# Side-chain swaps in a minibinder against a SEC-C motif-containing protein

The target was the SEC-C motif-containing protein from Halanaerobium congolense.

Target sequence, possibly a single domain: MSSFPILFDEFLLNNPFMSIYPTKTKNIVIRGDYSFDIDPPECDHIIDEYKLKIVIYNDFPNKLPKVFEMENKIPRHNTIFHVNQDHSLCLGSTLNILKSLKKNPDLNSYAKNFLIPYLYDTSRLLEDKTRTRYHGELSHGNKGLIEEYKELFELDHKNQVLDTIYLLTLPYQLAKEIKCSCGCGRKLKDCDFKNTIKKYKKYAAESWYQKHLENIIKRGYRWEKINLIY

Starting binder sequence: PTEAERRRRNQYINILKFRDLLQLVMLFEEQAKQDPAMREMMIAYIKDVIERVKQTDLGNEKARQQLLKGFRAVLASLQQ

Backbone model:
Amino acid sequence: MSSFPILFDEFLLNNPFMSIYPTKTKNIVIRGDYSFDIDPPECDHIIDEYKLKIVIYNDFPNKLPKVFEMENKIPRHNTIFHVNQDHSLCLGSTLNILKSLKKNPDLNSYAKNFLIPYLYDTSRLLEDKTRTRYHGELSHGNKGLIEEYKELFELDHKNQVLDTIYLLTLPYQLAKEIKCSCGCGRKLKDCDFKNTIKKYKKYAAESWYQKHLENIIKRGYRWEKINLIY
Amino acid sequence: PTEAERRRRNQYINILKFRDLLQLVMLFEEQAKQDPAMREMMIAYIKDVIERVKQTDLGNEKARQQLLKGFRAVLASLQQ
Repeated sequence: MSSFPILFDEFLLNNPFMSIYPTKTKNIVIRGDYSFDIDPPECDHIIDEYKLKIVIYNDFPNKLPKVFEMENKIPRHNTIFHVNQDHSLCLGSTLNILKSLKKNPDLNSYAKNFLIPYLYDTSRLLEDKTRTRYHGELSHGNKGLIEEYKELFELDHKNQVLDTIYLLTLPYQLAKEIKCSCGCGRKLKDCDFKNTIKKYKKYAAESWYQKHLENIIKRGYRWEKINLIY
Repeated sequence: PTEAERRRRNQYINILKFRDLLQLVMLFEEQAKQDPAMREMMIAYIKDVIERVKQTDLGNEKARQQLLKGFRAVLASLQQ
């Protein structure tokens, strides 16, 4: 994408108190007061404001922005708030967000679809920690992430999710000869599921899937590759 | 808040919006000089923004002229 101004202009126009800050890196840094007024059906009307820093990388939208809350309004050590170890906010499953950005790579759509729902629910939880998220539980832990991927990949069983991510780590010319992760018993090239693999290869690089799989396994999710052995 | 106060607040917000857009085009100016496709698109984008700065209720003609000067400087740089 070579239309960089248009990827950011709606966000800046909609959030005039968020401004670009100079940096010596290739990254774009946007900082300021981020305000919202959300009144969804059958849930709380929330009007709130957060001081945010958004770091946008040189290869946006292929690498997700990182969002930081700057005034410790969001507790960093309570897992219900989904704050990562580097203090960035976990706005949902990374693959789902990359899929959305591939279709519509502008920063305003990113904020509308992922940042606002996160902040809305965070404000509700700050008022009462016994509440549940109106927009659904975020896929911060392996359990929630695997459930979300099961739905995204349209799989019948959770144990097929890591097999599918593994196929996505490989060039298609190699993956097509491996037993399909959908459980059909056939090679991927001989299964309609090859279309799902080809689709998701468009949303992220093979190296991204490799790193992602490694991170899921490091978090203790057990993966038995025997489902892929012919 | 009166209608006059609301209008002044909106005028101020409009100035902030255009200052943000000026910072955005300045950020990409050097890349646009080196990429003919980006340069062409940036020129068209800046021309559109200039017309919007002229037509928007800013309530501050000094601010309007500063914004126009900034956008026109970037435009001239890309068109040389």

All structures and outcomes described here were computed, and none was measured.

Trial 1. With Leu27 swapped to Met in its first helix, the binder was predicted to bind better. Both side chains touched target Ile28, so the gain may have come from flexible methionine allowing small adjustments elsewhere. Binder Lys17 gained a hydrogen bond to the backbone of target Leu13, while binder Phe28 and Met41 reached target Ser3 and Phe4, respectively. Binder Asp20 lost its hydrogen bond to target Ser19, and binder Leu16 and Leu21 lost contact with target Phe17 and Leu13, respectively. This design became the template, the best so far and the basis for further swaps.

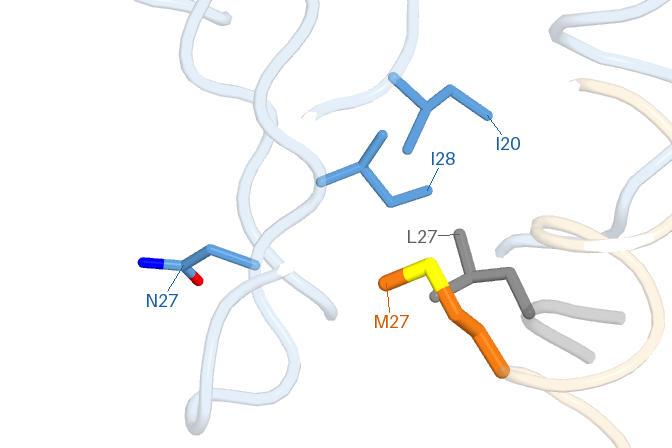
Leu27 to Met near target Ile20, Asn27 and Ile28, with the old side chain gray, the new one orange and target residues blue. Throughout, dashed lines are the polar contacts of just the one model drawn; a bond that most other predictions lack is treated as absent in the text.

Trial 2. The computed verdict on Met41 to Glu, in the second helix, was greatly reduced binding. Methionine had rested against target Phe4, and glutamate still touched it, so a lost contact did not explain the drop. A charged carboxylate was probably a poor replacement for a nonpolar side chain beside this aromatic ring. Met41 was retained.

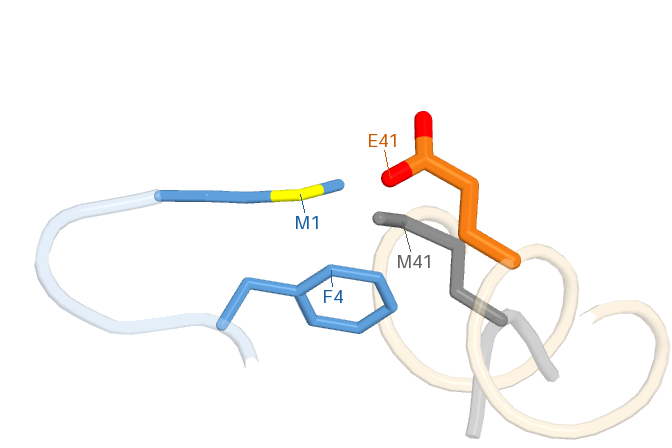
Met41 to Glu, with target Met1 and Phe4.

Trial 3. The model suggested that Gln23 to Met, in the first helix, made little difference to recognition of the target. Old and new side chains both lay against target Ile20. The two are similar in length, and making this contact more hydrophobic brought no evident benefit. The template kept Gln23.

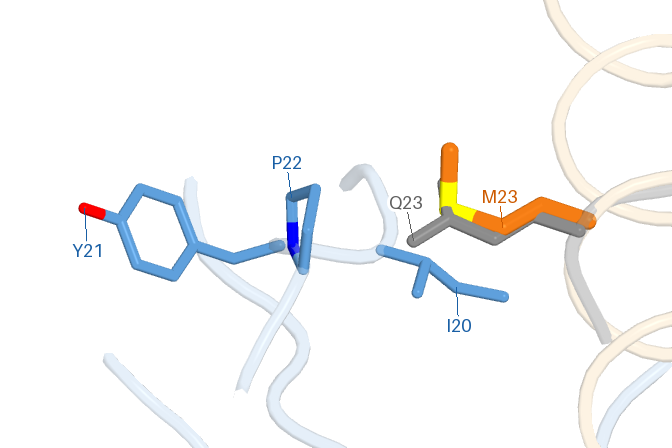
Gln23 to Met beside target Ile20, Tyr21 and Pro22.

Trial 4. Following the swap of Phe28 to Leu, the complex showed severely impaired binding in the prediction. From the first helix, the phenylalanine ring had spanned target Ser3, Phe4, Pro5, Phe8 and Ile28. The variant could not be placed reliably on the target, leaving its contacts unknown. Leucine is also hydrophobic, but it probably lacked the broad, flat face needed to cover this patch. The swap was dropped.

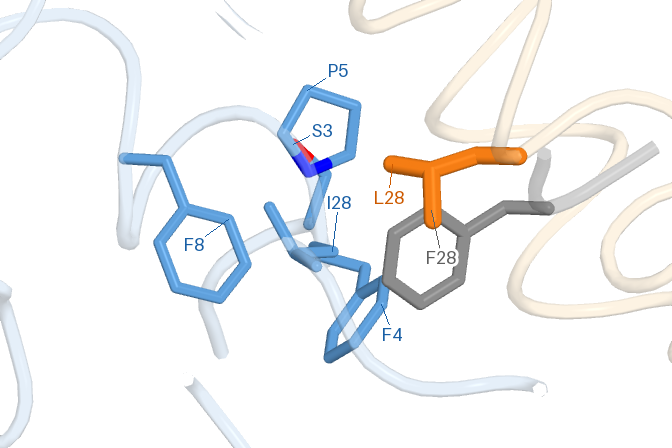
Phe28 to Leu among target Ser3, Phe4, Pro5, Phe8 and Ile28.

Trial 5. The modeled complex suggested that Phe28 to Gln greatly loosened binding relative to the template. Again, no dependable arrangement of the two proteins emerged. Glutamine removed the ring and introduced a polar amide where the target offered mostly nonpolar surface, including Phe4, Phe8 and Ile28. Together with the leucine result, this pointed to a need for a large, probably aromatic side chain, and Phe28 stayed.

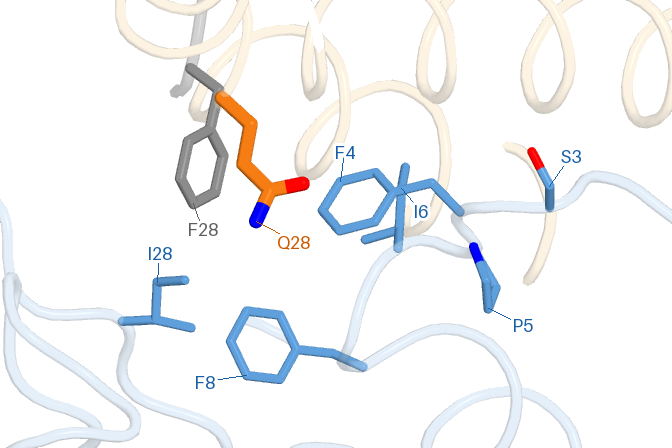
Phe28 to Gln, with target Ser3, Phe4, Pro5, Ile6, Phe8 and Ile28.

Trial 6. Under the swap of Lys17 to Val, in the first helix, predicted affinity fell sharply. Lysine had lain along target Leu13 and Pro16 and formed a hydrogen bond to the Leu13 backbone. The position of the valine variant on the target was uncertain. A short, branched side chain with no polar tip could probably supply neither that reach nor that bond. The template was unchanged.

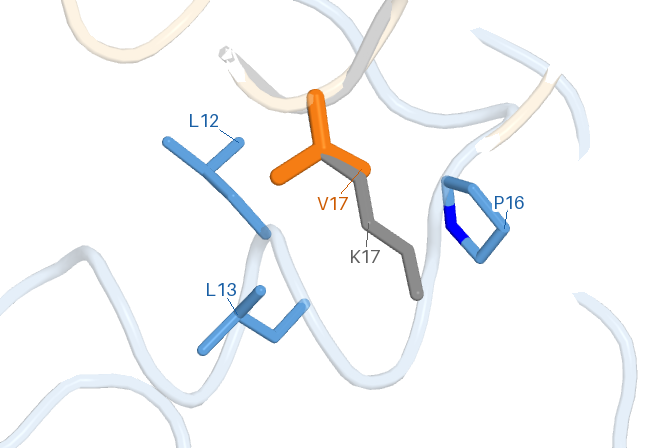
Lys17 to Val near target Leu12, Leu13 and Pro16.

Trial 7. As for Lys17 to Gln, the binder was expected to bind far worse. No trustworthy complex was obtained, so the fate of the contacts with target Leu13 and Pro16 was unknown. Glutamine can donate a hydrogen bond, but it is shorter than lysine and has less hydrocarbon to lay against these residues. A polar tip alone appeared insufficient, and the swap was not kept.

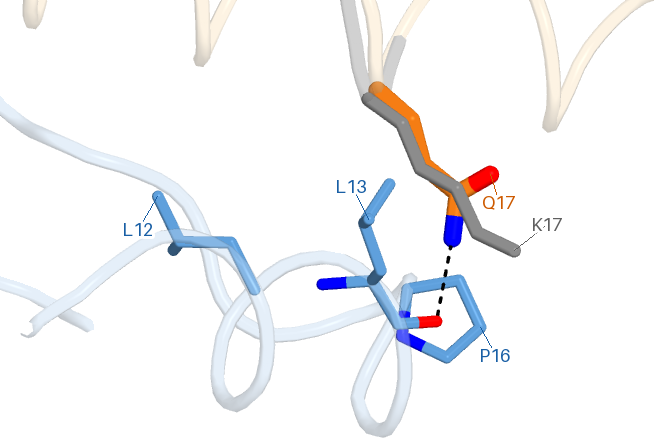
Lys17 to Gln, shown with target Leu12, Leu13 and Pro16.

Trial 8. The predicted verdict on Asp20 to Trp, in the first helix, was much weaker binding. In the template, aspartate sat against target Ser19 and Ile20, which belong to a strand, and formed a hydrogen bond to the Ile20 backbone. The tryptophan variant had no well-defined placement. Its bulky ring system probably crowded a spot suited to a small polar group, so Asp20 remained.

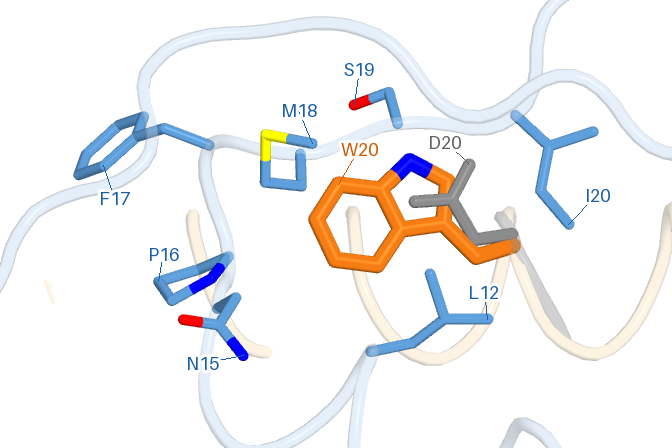
Asp20 to Trp, superimposed on the template's pose, with target Leu12 and Asn15 through Ile20.

Trial 9. The model suggested that Asp20 to Thr strongly hindered recognition of the target. This variant also lacked a reliable binding position. Threonine is small and polar, but its hydroxyl lies closer to the binder's main chain than the aspartate oxygens do and may have fallen short of the target Ile20 backbone. Reach and geometry seemed to matter as well as size. The swap was discarded.

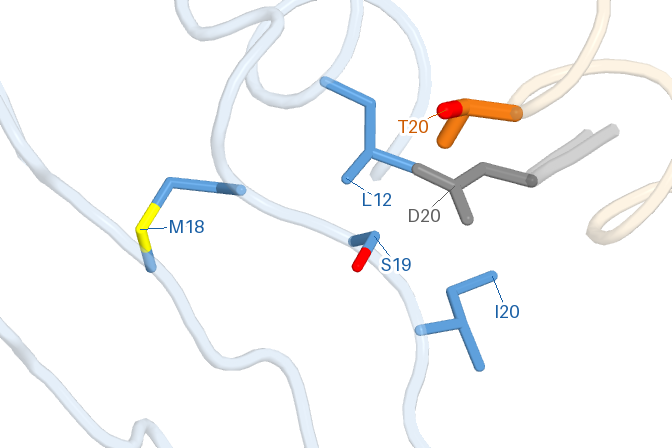
Asp20 to Thr beside target Leu12, Met18, Ser19 and Ile20.

Trial 10. Following the swap of Leu24 to Tyr, in the first helix, modeled binding was heavily impaired. Leucine had nestled among target Pro5, Phe8, Ile20 and Ile28, whereas the variant could not be positioned with confidence. Tyrosine was probably too large for this hydrophobic site and may have carried its hydroxyl into nonpolar surroundings. Leu24 was kept.

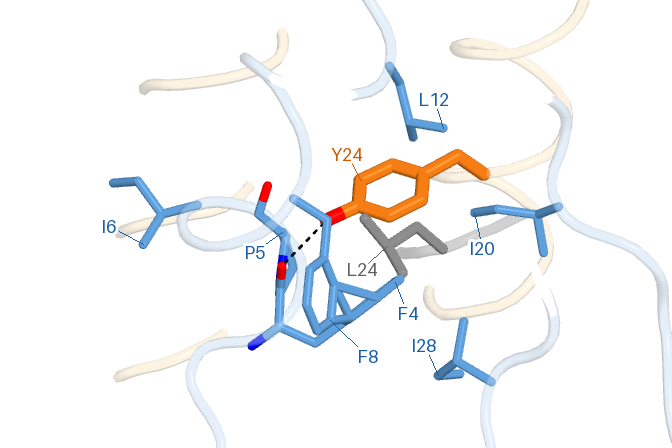
Leu24 to Tyr among target Phe4, Pro5, Ile6, Phe8, Leu12, Ile20 and Ile28.

Trial 11. The modeling suggested that Lys17 to Ile left binding much looser than in the template. As with valine, the arrangement on the target was unresolved. Isoleucine offered more nonpolar surface for target Leu13 and Pro16, but its side chain cannot form a hydrogen bond. The substitutions so far were consistent with a need for both length and a hydrogen-bonding end. The template carried on unaltered.

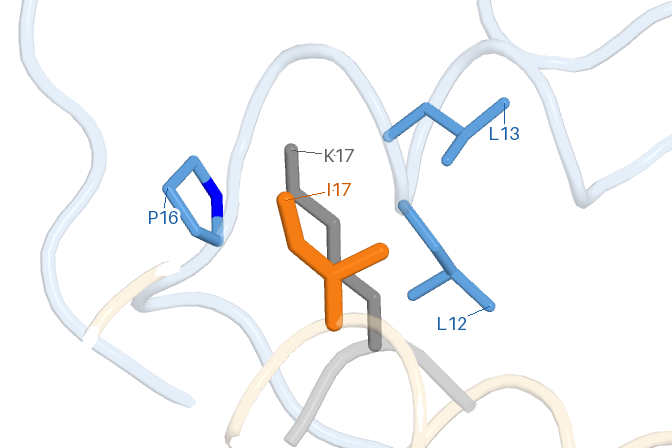
Lys17 to Ile, with target Leu12, Leu13 and Pro16.

Trial 12. Under the swap of Leu24 to Gln, computed affinity dropped steeply. No credible bound arrangement was found. Glutamine is close to leucine in size, so polarity was the likelier cause: among target Pro5, Phe8, Ile20 and Ile28, an amide would give up water with few partners to replace it. The swap was not carried forward.

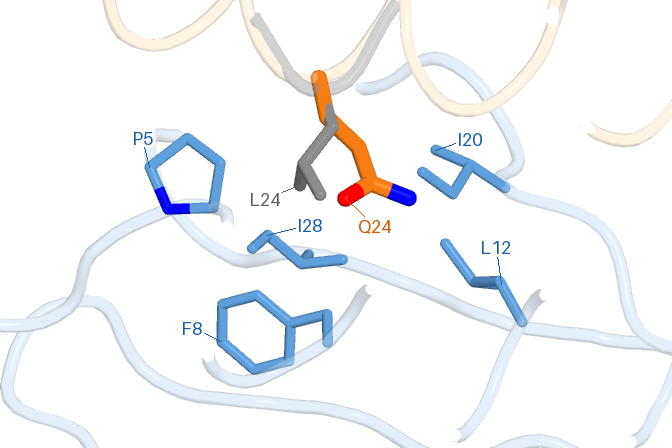
Leu24 to Gln, superimposed on the template's pose, with target Pro5, Phe8, Leu12, Ile20 and Ile28.

Trial 13. As for Asp20 to Asn, the binder was predicted to bind far better. Asparagine kept the hydrogen bond to the target Ile20 backbone, added one to the Met18 backbone and touched target Leu12. Its amide has nearly the shape of the carboxylate but can donate as well as accept, which probably suited the strand's backbone groups in a way that threonine and tryptophan could not. Elsewhere, binder Leu16 and Leu21 regained target Phe17 and Leu13, and binder Leu24 shifted from target Ile20 toward Asp9. Binder Lys17 lost its hydrogen bond, and binder Met42 lost contact with target Phe4. This design became the template.

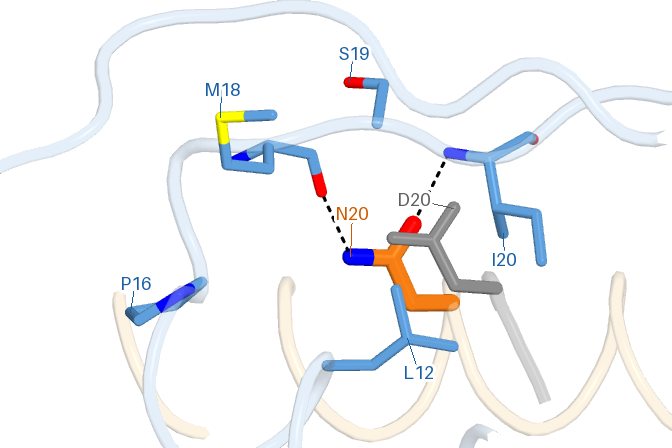
Asp20 to Asn beside target Leu12, Pro16, Met18, Ser19 and Ile20.

Trial 14. The computed verdict on Lys17 to Tyr was improved binding. In the new template, lysine had only rested against target Leu13 and Pro16. Tyrosine left Pro16, lay against target Asp9, Leu12 and Leu13, and formed a hydrogen bond to Asp9. It probably combined reach, nonpolar surface and a polar tip better than valine, glutamine or isoleucine, although those were tried before Asn20 was present. Binder Met42 and Tyr45 gained contact with target Phe4. Binder Leu24 returned to target Ile20 and left Asp9 and Leu12, while binder Leu21 lost target Leu13. The swap was adopted into the template.

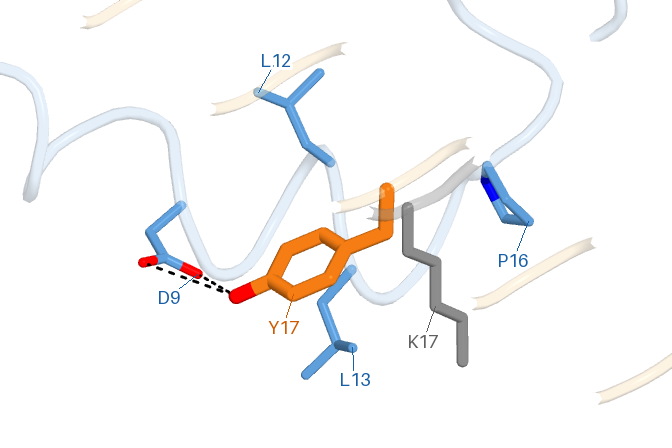
Lys17 to Tyr, with target Asp9, Leu12, Leu13 and Pro16.

Trial 15. The model suggested that Arg52 to Val, in the second helix, severely hindered recognition of the target. Arginine had formed a salt bridge with target Asp9, and the variant's placement was unreliable. Short, uncharged valine could not reproduce that pairing, whose loss probably accounted for the drop. Arg52 was retained.

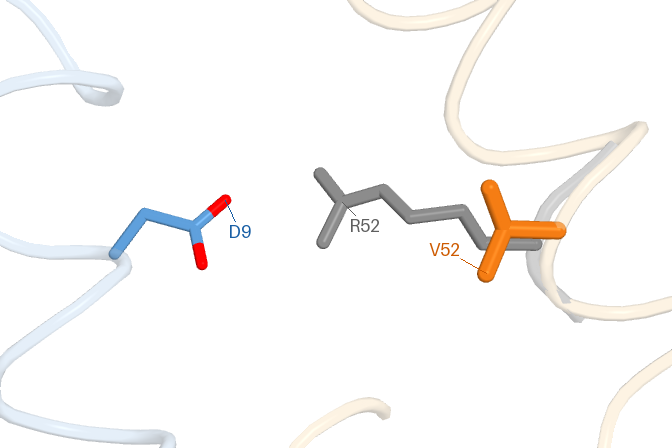
Arg52 to Val, superimposed on the template's pose, with target Asp9.

Trial 16. Following the swap of Leu24 to Val, the complex showed much poorer predicted binding. Leucine had touched target Pro5, Phe8 and Ile20; valine kept Pro5 and Ile20 but no longer reached Phe8. The shorter side chain probably left a gap. With the tyrosine and glutamine results, this suggested a site selective for both size and hydrophobicity, and Leu24 stayed.

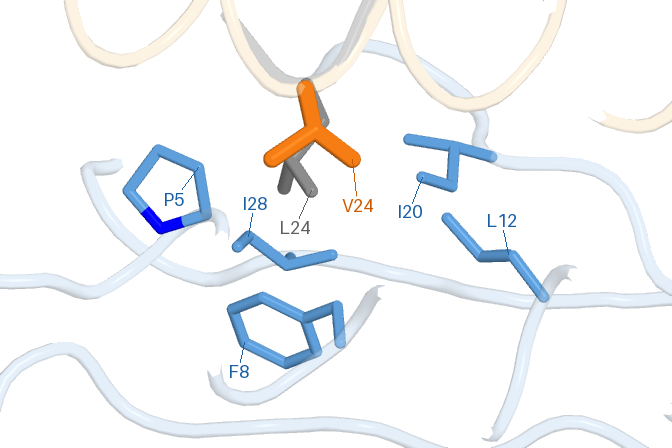
Leu24 to Val among target Pro5, Phe8, Leu12, Ile20 and Ile28.

The best design was that of trial 14, carrying Leu27 to Met, Asp20 to Asn and Lys17 to Tyr. It was predicted to bind far better than the starting binder, and its interface was modeled with confidence.

Final binder sequence: PTEAERRRRNQYINILYFRNLLQLVMMFEEQAKQDPAMREMMIAYIKDVIERVKQTDLGNEKARQQLLKGFRAVLASLQQ

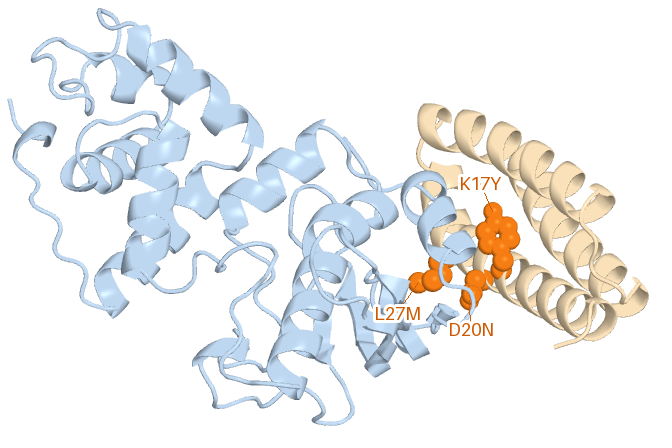
The whole final complex, with the target pale blue, the binder pale orange and the side chains that differ from the start as orange spheres.

Overall, the predictions favored close nonpolar cover for target Phe4, Pro5, Phe8, Ile20 and Ile28. On the binder, this meant an aromatic ring at position 28, a leucine-sized hydrophobe at 24 and methionine at 27 and 41, while position 23 accepted either glutamine or methionine. They also favored well-matched polar partners: a small amide at binder position 20 for the backbone of target Met18 and Ile20, and binder Tyr17 and Arg52 for target Asp9, which also formed a hydrogen bond with the untested binder Tyr45. The changes to avoid, by these predictions, were a smaller or polar residue at binder position 28; a larger, smaller or polar one at 24; a negative charge at 41; a bulky or short, branched one at 20; a side chain of limited reach at 17; and loss of the salt bridge at 52.